Student: How does a nanobody grip a site made of strands and loops crowded with acidic side chains? The target is a bacterial DUF2283 domain-containing protein.

Target sequence: MRIEYDPEANALYIRFRDTKPADNIDIQDGLTVDLDDQKRLIGIEILDLSHRLPPDTLATITLQNLLTSTS

Starting nanobody: QVQLVESGGGLVRPGGSLRLSCAASGSTISDFRMGWYRQAPGKQRELVARISYLGIANYADSVKGRFTISRDNAKNAVYLQMNSLKPEDTAVYYCNAKDDDDFSVSYWGQGTQVTVSS

Structure prediction before any mutation:
Amino acid sequence: MRIEYDPEANALYIRFRDTKPADNIDIQDGLTVDLDDQKRLIGIEILDLSHRLPPDTLATITLQNLLTSTS
Amino acid sequence: QVQLVESGGGLVRPGGSLRLSCAASGSTISDFRMGWYRQAPGKQRELVARISYLGIANYADSVKGRFTISRDNAKNAVYLQMNSLKPEDTAVYYCNAKDDDDFSVSYWGQGTQVTVSS
């Protein structure tokens, strides 16, 4: 999983697959889900980021309960 | 690798129309997400419109219903039709391209000035 932030464009992309999108779905203006030809999730594009997220949201990324299975 | 050149800016009265063009060279834009941004003096650069390589368009709320983004991959160009222009639309308008293999990077044109004044 890769997070691609462009401060100049005020945009964020969360990439789950390195595949060219075949379709997209707009959840709302500036929030788009990319899908492949089998409707699998490729990524999420978030535009106008500074007006959508609290300040300093990207200063820290916390990953909880990753695939480290100890249970 | 892609160079972008904007044109079509100018002075127009409120209520008028302009059509901006963005000519791309160095690479085809068929796999690029394209957009228009604008920057007024003393303000941050803001998104105006974006069009995916599949043709899905998104607009800032302030321009919805007045502006239309379009692309012509055969001409390697992107357009912004601006109708019902207002003084608050005054800004330098920039063409933006993002390659789908690295969305952390943008390519920008030099900008074209749009002035809406009576």

Tutor: Burying a carboxylate strips away water, so it generally needs a replacement partner. Every structure here, and every verdict on whether binding rises, falls or holds, is computed rather than measured. Numbering is sequential along each chain, and mutations are always the binder's.

Student: In CDR1, R33 forms salt bridges with target D34 and E45. Would you expect R33H to destabilise the complex?

Tutor: Yes, likely severely. No reliable pose emerges. Histidine, shorter and mostly uncharged, probably cannot bridge both acids.

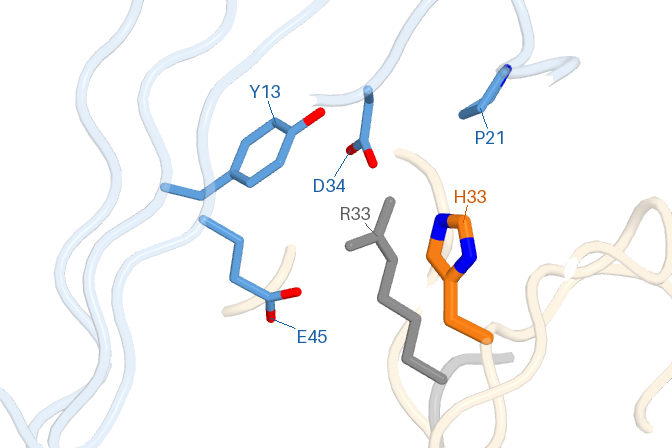
R33H near target D34 and E45, with the old side chain gray, the new orange and target residues blue. Dashes in these pictures mark polar contacts in a single prediction; the discussion ignores those that don't recur across predictions.

Student: L54 rests against target A22 and D23, while D100's backbone hydrogen-bonds to target R15. Can you tell me whether L54D+D100Q damages the interface?

Tutor: Binding likely holds. D54 hydrogen-bonds to target N24 but sits near the like-charged D23, while Q100 keeps the backbone bond and meets target P21. Gains and repulsion may cancel. The starting design remains the parent, our best so far.

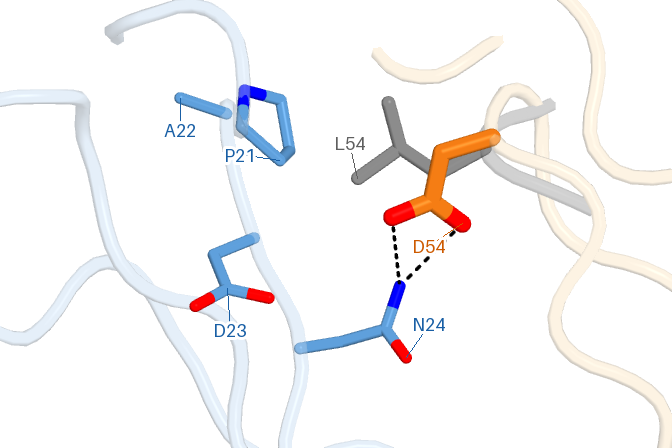
L54D beside target D23 and N24.

Student: Is R33Y, replacing the arginine between those two acids, neutral for binding?

Tutor: No, it's predicted to be highly detrimental. The pose is uncertain, but tyrosine's hydroxyl presumably cannot substitute for a positive charge.

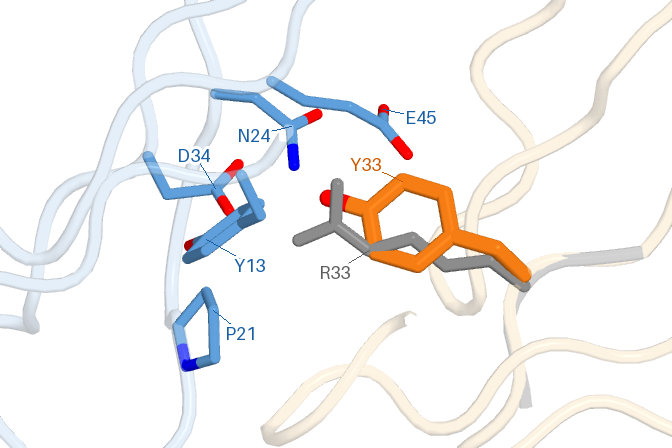
R33Y overlaid on the parent's pose, near target D34 and E45.

Student: In CDR2, Y53 lies against target K20 and P21, hydrogen-bonding to the proline's backbone. Tell me if Y53M compromises binding.

Tutor: No, predicted binding is intact. Methionine keeps only the P21 contact, suggesting that the ring and hydroxyl are dispensable. Without a gain, the parent stays.

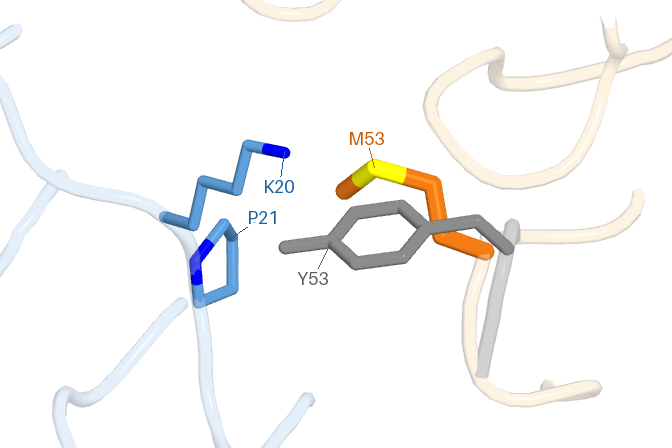
Y53M beside target K20 and P21.

Student: Would you expect R33Y+L54F, changing both the acid-bridging arginine and the leucine on target A22 and D23, to destabilise the complex?

Tutor: Yes, likely by a lot. This candidate cannot be placed reliably. R33Y alone does similar harm, so we learn little about L54F.

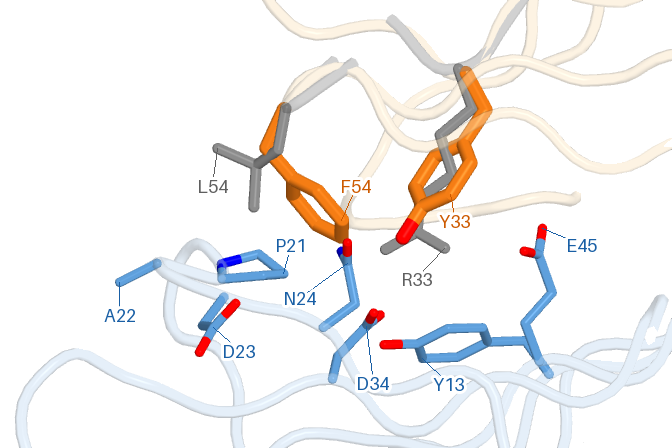
R33Y+L54F overlaid on the parent's pose, near target A22, D23, D34 and E45.

Student: Can you say whether R33W, at the same salt bridges, damages the interface?

Tutor: Yes, binding likely suffers, though less than with histidine or tyrosine. Tryptophan also lacks the charge; with no dependable pose, the smaller loss goes unexplained.

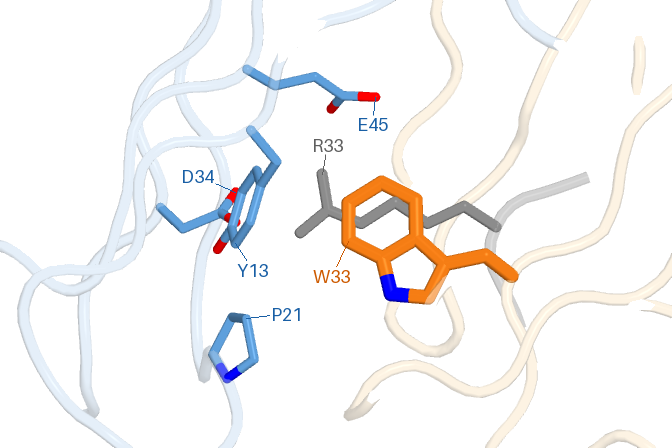
R33W near target Y13, D34 and E45.

Student: In CDR3, F103 leans on target Y13 and bonds through its backbone to target E4, while V105 grazes target D6. Is F103L+V105Y neutral?

Tutor: No, it's expected to be very detrimental. The contacts are unresolved; lost aromatic packing or added bulk at 105 could be responsible.

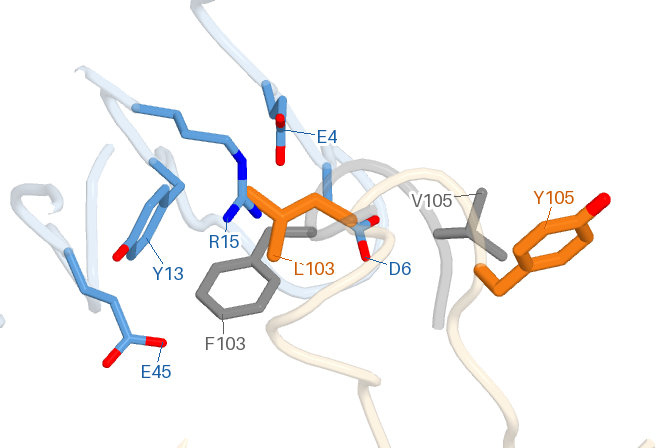
F103L+V105Y overlaid on the parent's pose, near target E4, D6 and Y13.

Student: I56 brushes target N24 and D26, and S104 sits against target E4. Tell me if I56P+S104G compromises binding.

Tutor: Yes, modelled binding is compromised, and no clear pose results. Proline restricts a backbone and glycine loosens it, so either might disturb its loop.

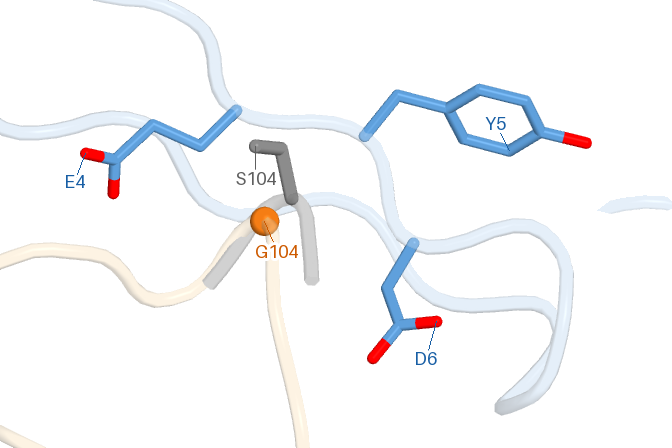
S104G near target E4, Y5 and D6.

Student: Y59 hardly reaches target D29. Would you expect Y59K to destabilise the complex?

Tutor: Yes, it's likely destabilised. Lysine is just as marginal a neighbour of D29, so the contacts don't explain the loss.

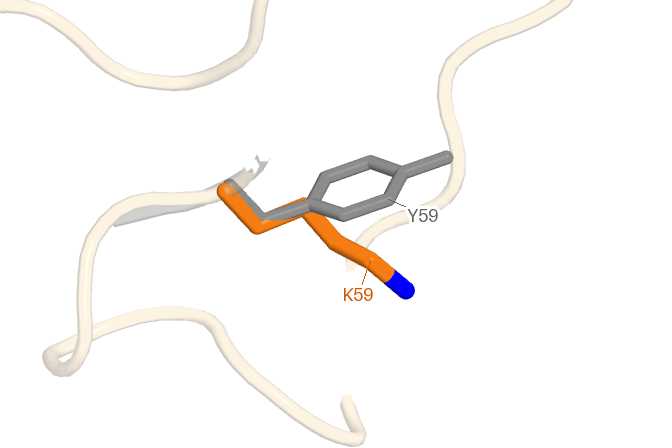
Y59K, with no target residue close enough to draw.

Student: Can you tell me whether R33Q, opposite target D34 and E45, damages the interface?

Tutor: Yes, binding likely suffers greatly. There is no trustworthy pose, but an uncharged hydrogen-bond donor seems insufficient for these acids.

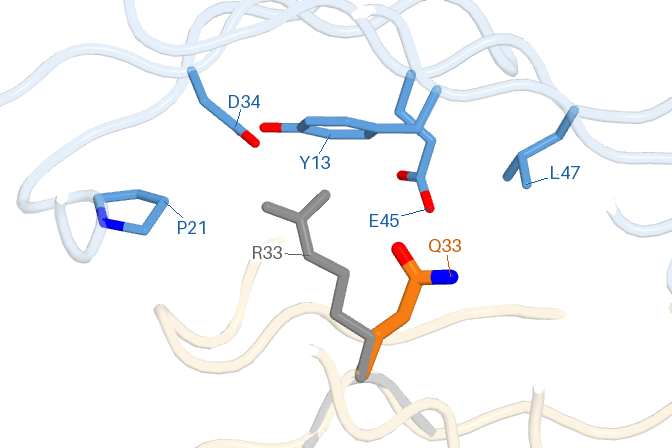
R33Q overlaid on the parent's pose, near target D34 and E45.

Student: S52 only skims target N24. Is S52T neutral for binding?

Tutor: No, it's predicted to be beneficial, and this candidate becomes the parent. Threonine nestles against N24 and hydrogen-bonds to it, its methyl perhaps orienting the hydroxyl. Nearby, binder N58 trades its bond to target D26 for contact with target L47.

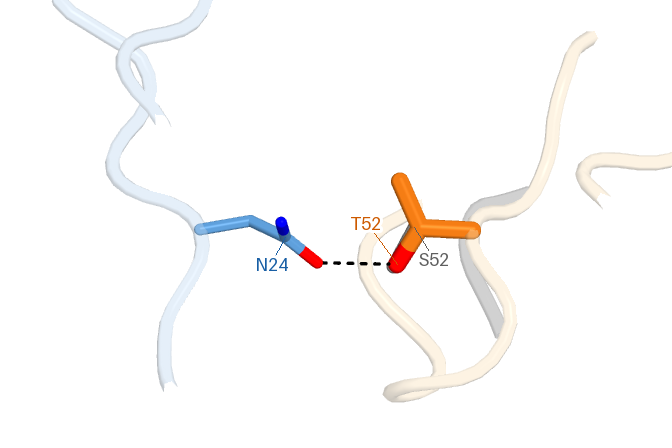
S52T beside target N24.

Student: R50 pairs with target E45, hydrogen-bonds to target T32 and touches target L47; F103 still meets target E4 and Y13. Tell me if R50Y+F103W compromises binding.

Tutor: Yes, predicted binding is badly compromised. No pose is convincing. Losing the salt bridge is a plausible cause, though this pair doesn't separate the mutations.

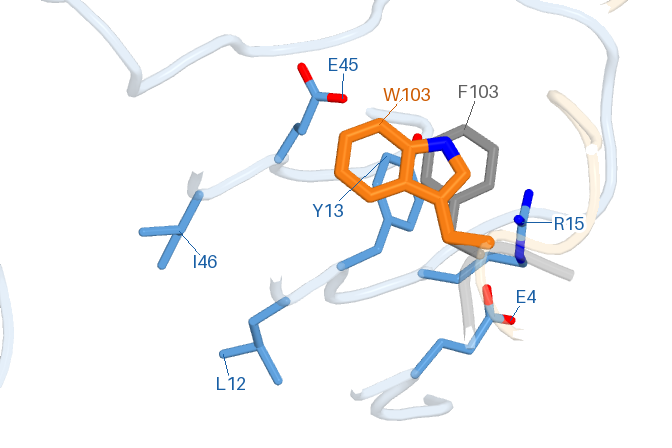
F103W overlaid on the parent's pose, near target E4, Y13 and E45.

Student: S106 hydrogen-bonds to target D6 through both backbone and side chain. Would you expect F103L+S106N, which also removes the ring on target Y13, to destabilise the complex?

Tutor: Yes, likely sharply, leaving the pose undetermined. Both candidates containing F103L fare badly, which casts suspicion on leucine without isolating it.

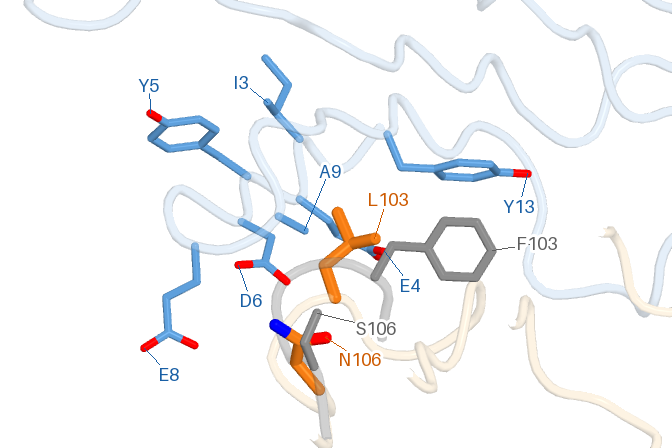
F103L+S106N overlaid on the parent's pose, near target E4, D6 and Y13.

Student: Can you say whether F103W alone, enlarging that ring on target Y13, damages the interface?

Tutor: Yes, binding likely suffers. Tryptophan spreads over target E4, A11, Y13 and E45, but binder S104 loses its packing against E4, and binder S106 its backbone bond to target D6. The bulk may dislodge the neighbouring stretch of CDR3.

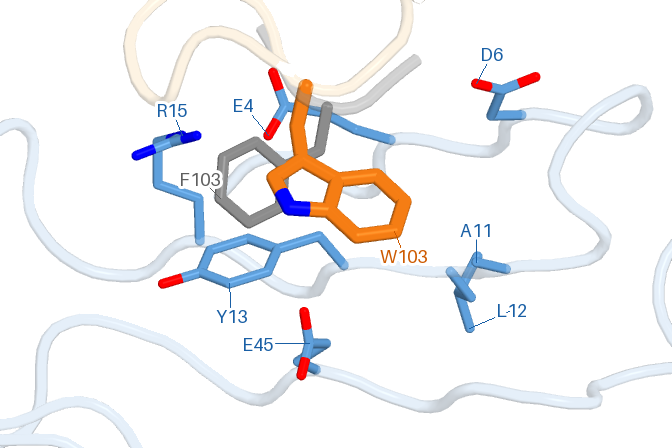
F103W among target E4, A11, Y13 and E45.

Student: D31 forms a salt bridge with target K20, and L54 now touches target A22, D23 and N24. Is D31I+L54F neutral?

Tutor: No, it's modelled as detrimental. Phenylalanine adds target P21, but isoleucine finds no lasting partner, and binder Y53 slips off K20. Releasing that lysine may be the cost, though neither mutation appears alone.

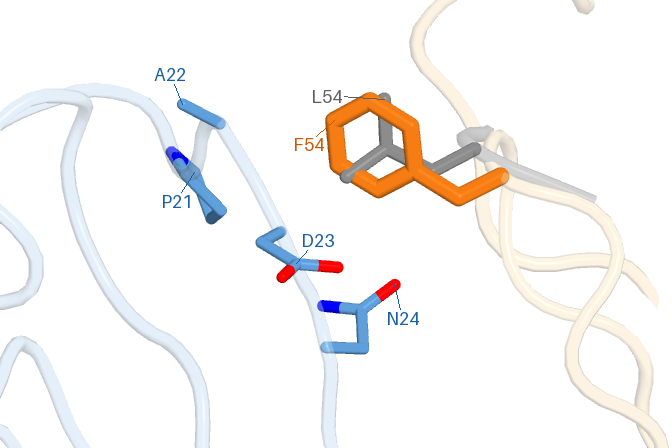
L54F along target P21, A22, D23 and N24.

Student: Tell me if R50E+S106T, changing partners of target E45 and D6, compromises binding.

Tutor: Yes, binding is expected to drop steeply. No credible pose is found. Glutamate probably repels E45, although threonine may contribute too.

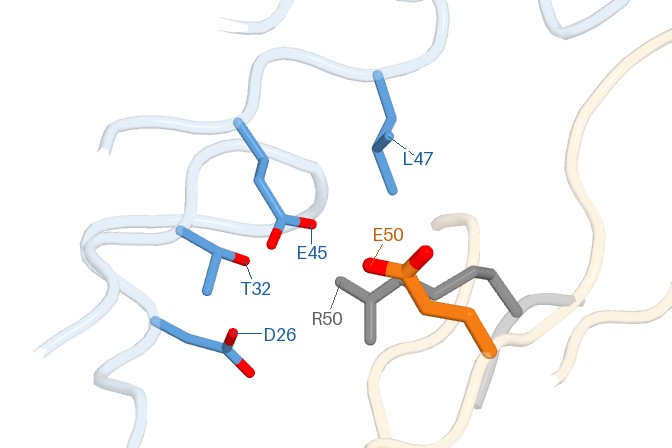
R50E overlaid on the parent's pose, near target D26, T32, E45 and L47.

Student: Y53 still covers target K20 and P21, and N58 contacts target L47. Would you expect Y53L+N58Q to destabilise the complex?

Tutor: No, it's likely stabilised, and both mutations join the parent. Leucine scarcely meets P21, while glutamine hydrogen-bonds to target D26 and T32 and the backbones of target Q28 and G30. Its longer reach plausibly explains the gain, but no candidate isolates it.

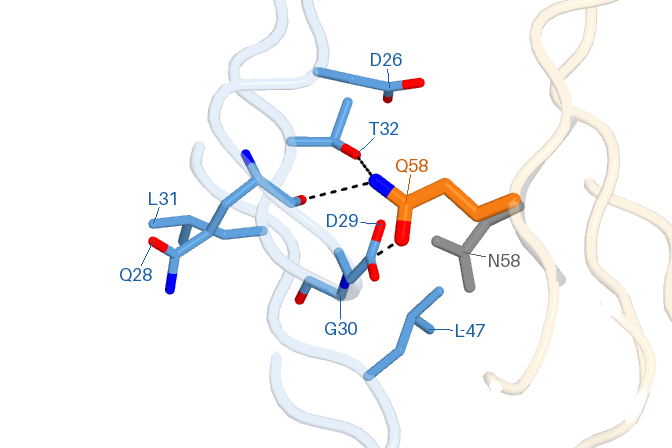
N58Q among target D26, Q28, G30 and T32.

Student: I56 now rests on target N24. Can you tell me whether I56N damages the interface?

Tutor: It likely benefits binding instead, and is kept. Asparagine preserves that contact and adds a hydrogen bond to target D26, so an amide seems to suit this polar patch better.

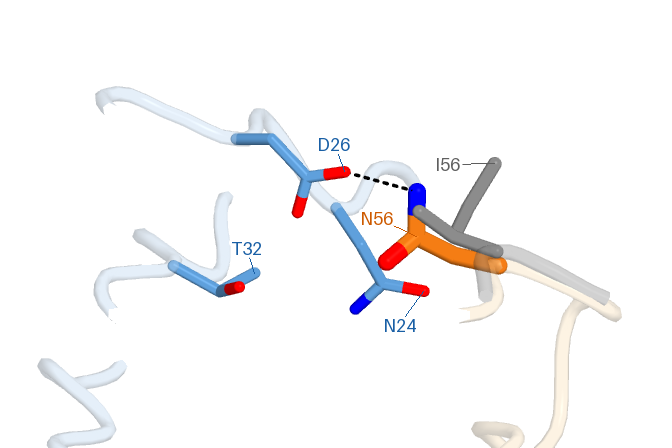
I56N beside target N24 and D26.

Student: Which candidate is best overall?

Tutor: The one carrying S52T+Y53L+I56N+N58Q, predicted to be far better than the start, with a confidently modelled interface.

Final sequence: QVQLVESGGGLVRPGGSLRLSCAASGSTISDFRMGWYRQAPGKQRELVARITLLGNAQYADSVKGRFTISRDNAKNAVYLQMNSLKPEDTAVYYCNAKDDDDFSVSYWGQGTQVTVSS

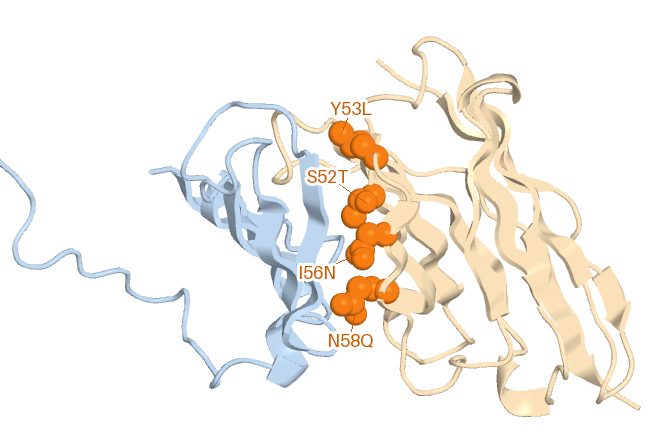
The final complex, with the target pale blue, the binder pale orange and mutated side chains as orange spheres.

Student: So what does this target want from a binder?

Tutor: The predictions favor positive charge facing the central acids, target D34 and E45: arginine at binder position 33 and, on less direct evidence, at 50. In CDR2 they favor uncharged hydrogen-bonding side chains, T52, N56 and probably Q58, against the target's N24, D26 and T32 patch, while position 53 tolerates methionine or leucine.

In CDR3 they favor phenylalanine at 103 on target Y13, with binder S104 and S106 following the target's strand. Binder D31, K64 and K98 supply further salt bridges, and framework Y37 and W108 cover target A9, though their individual worth is unknown.

They argue against removing either arginine, enlarging residue 103 or putting lysine at 59, and more tentatively against leucine at 103, isoleucine at 31, proline at 56 or glycine at 104.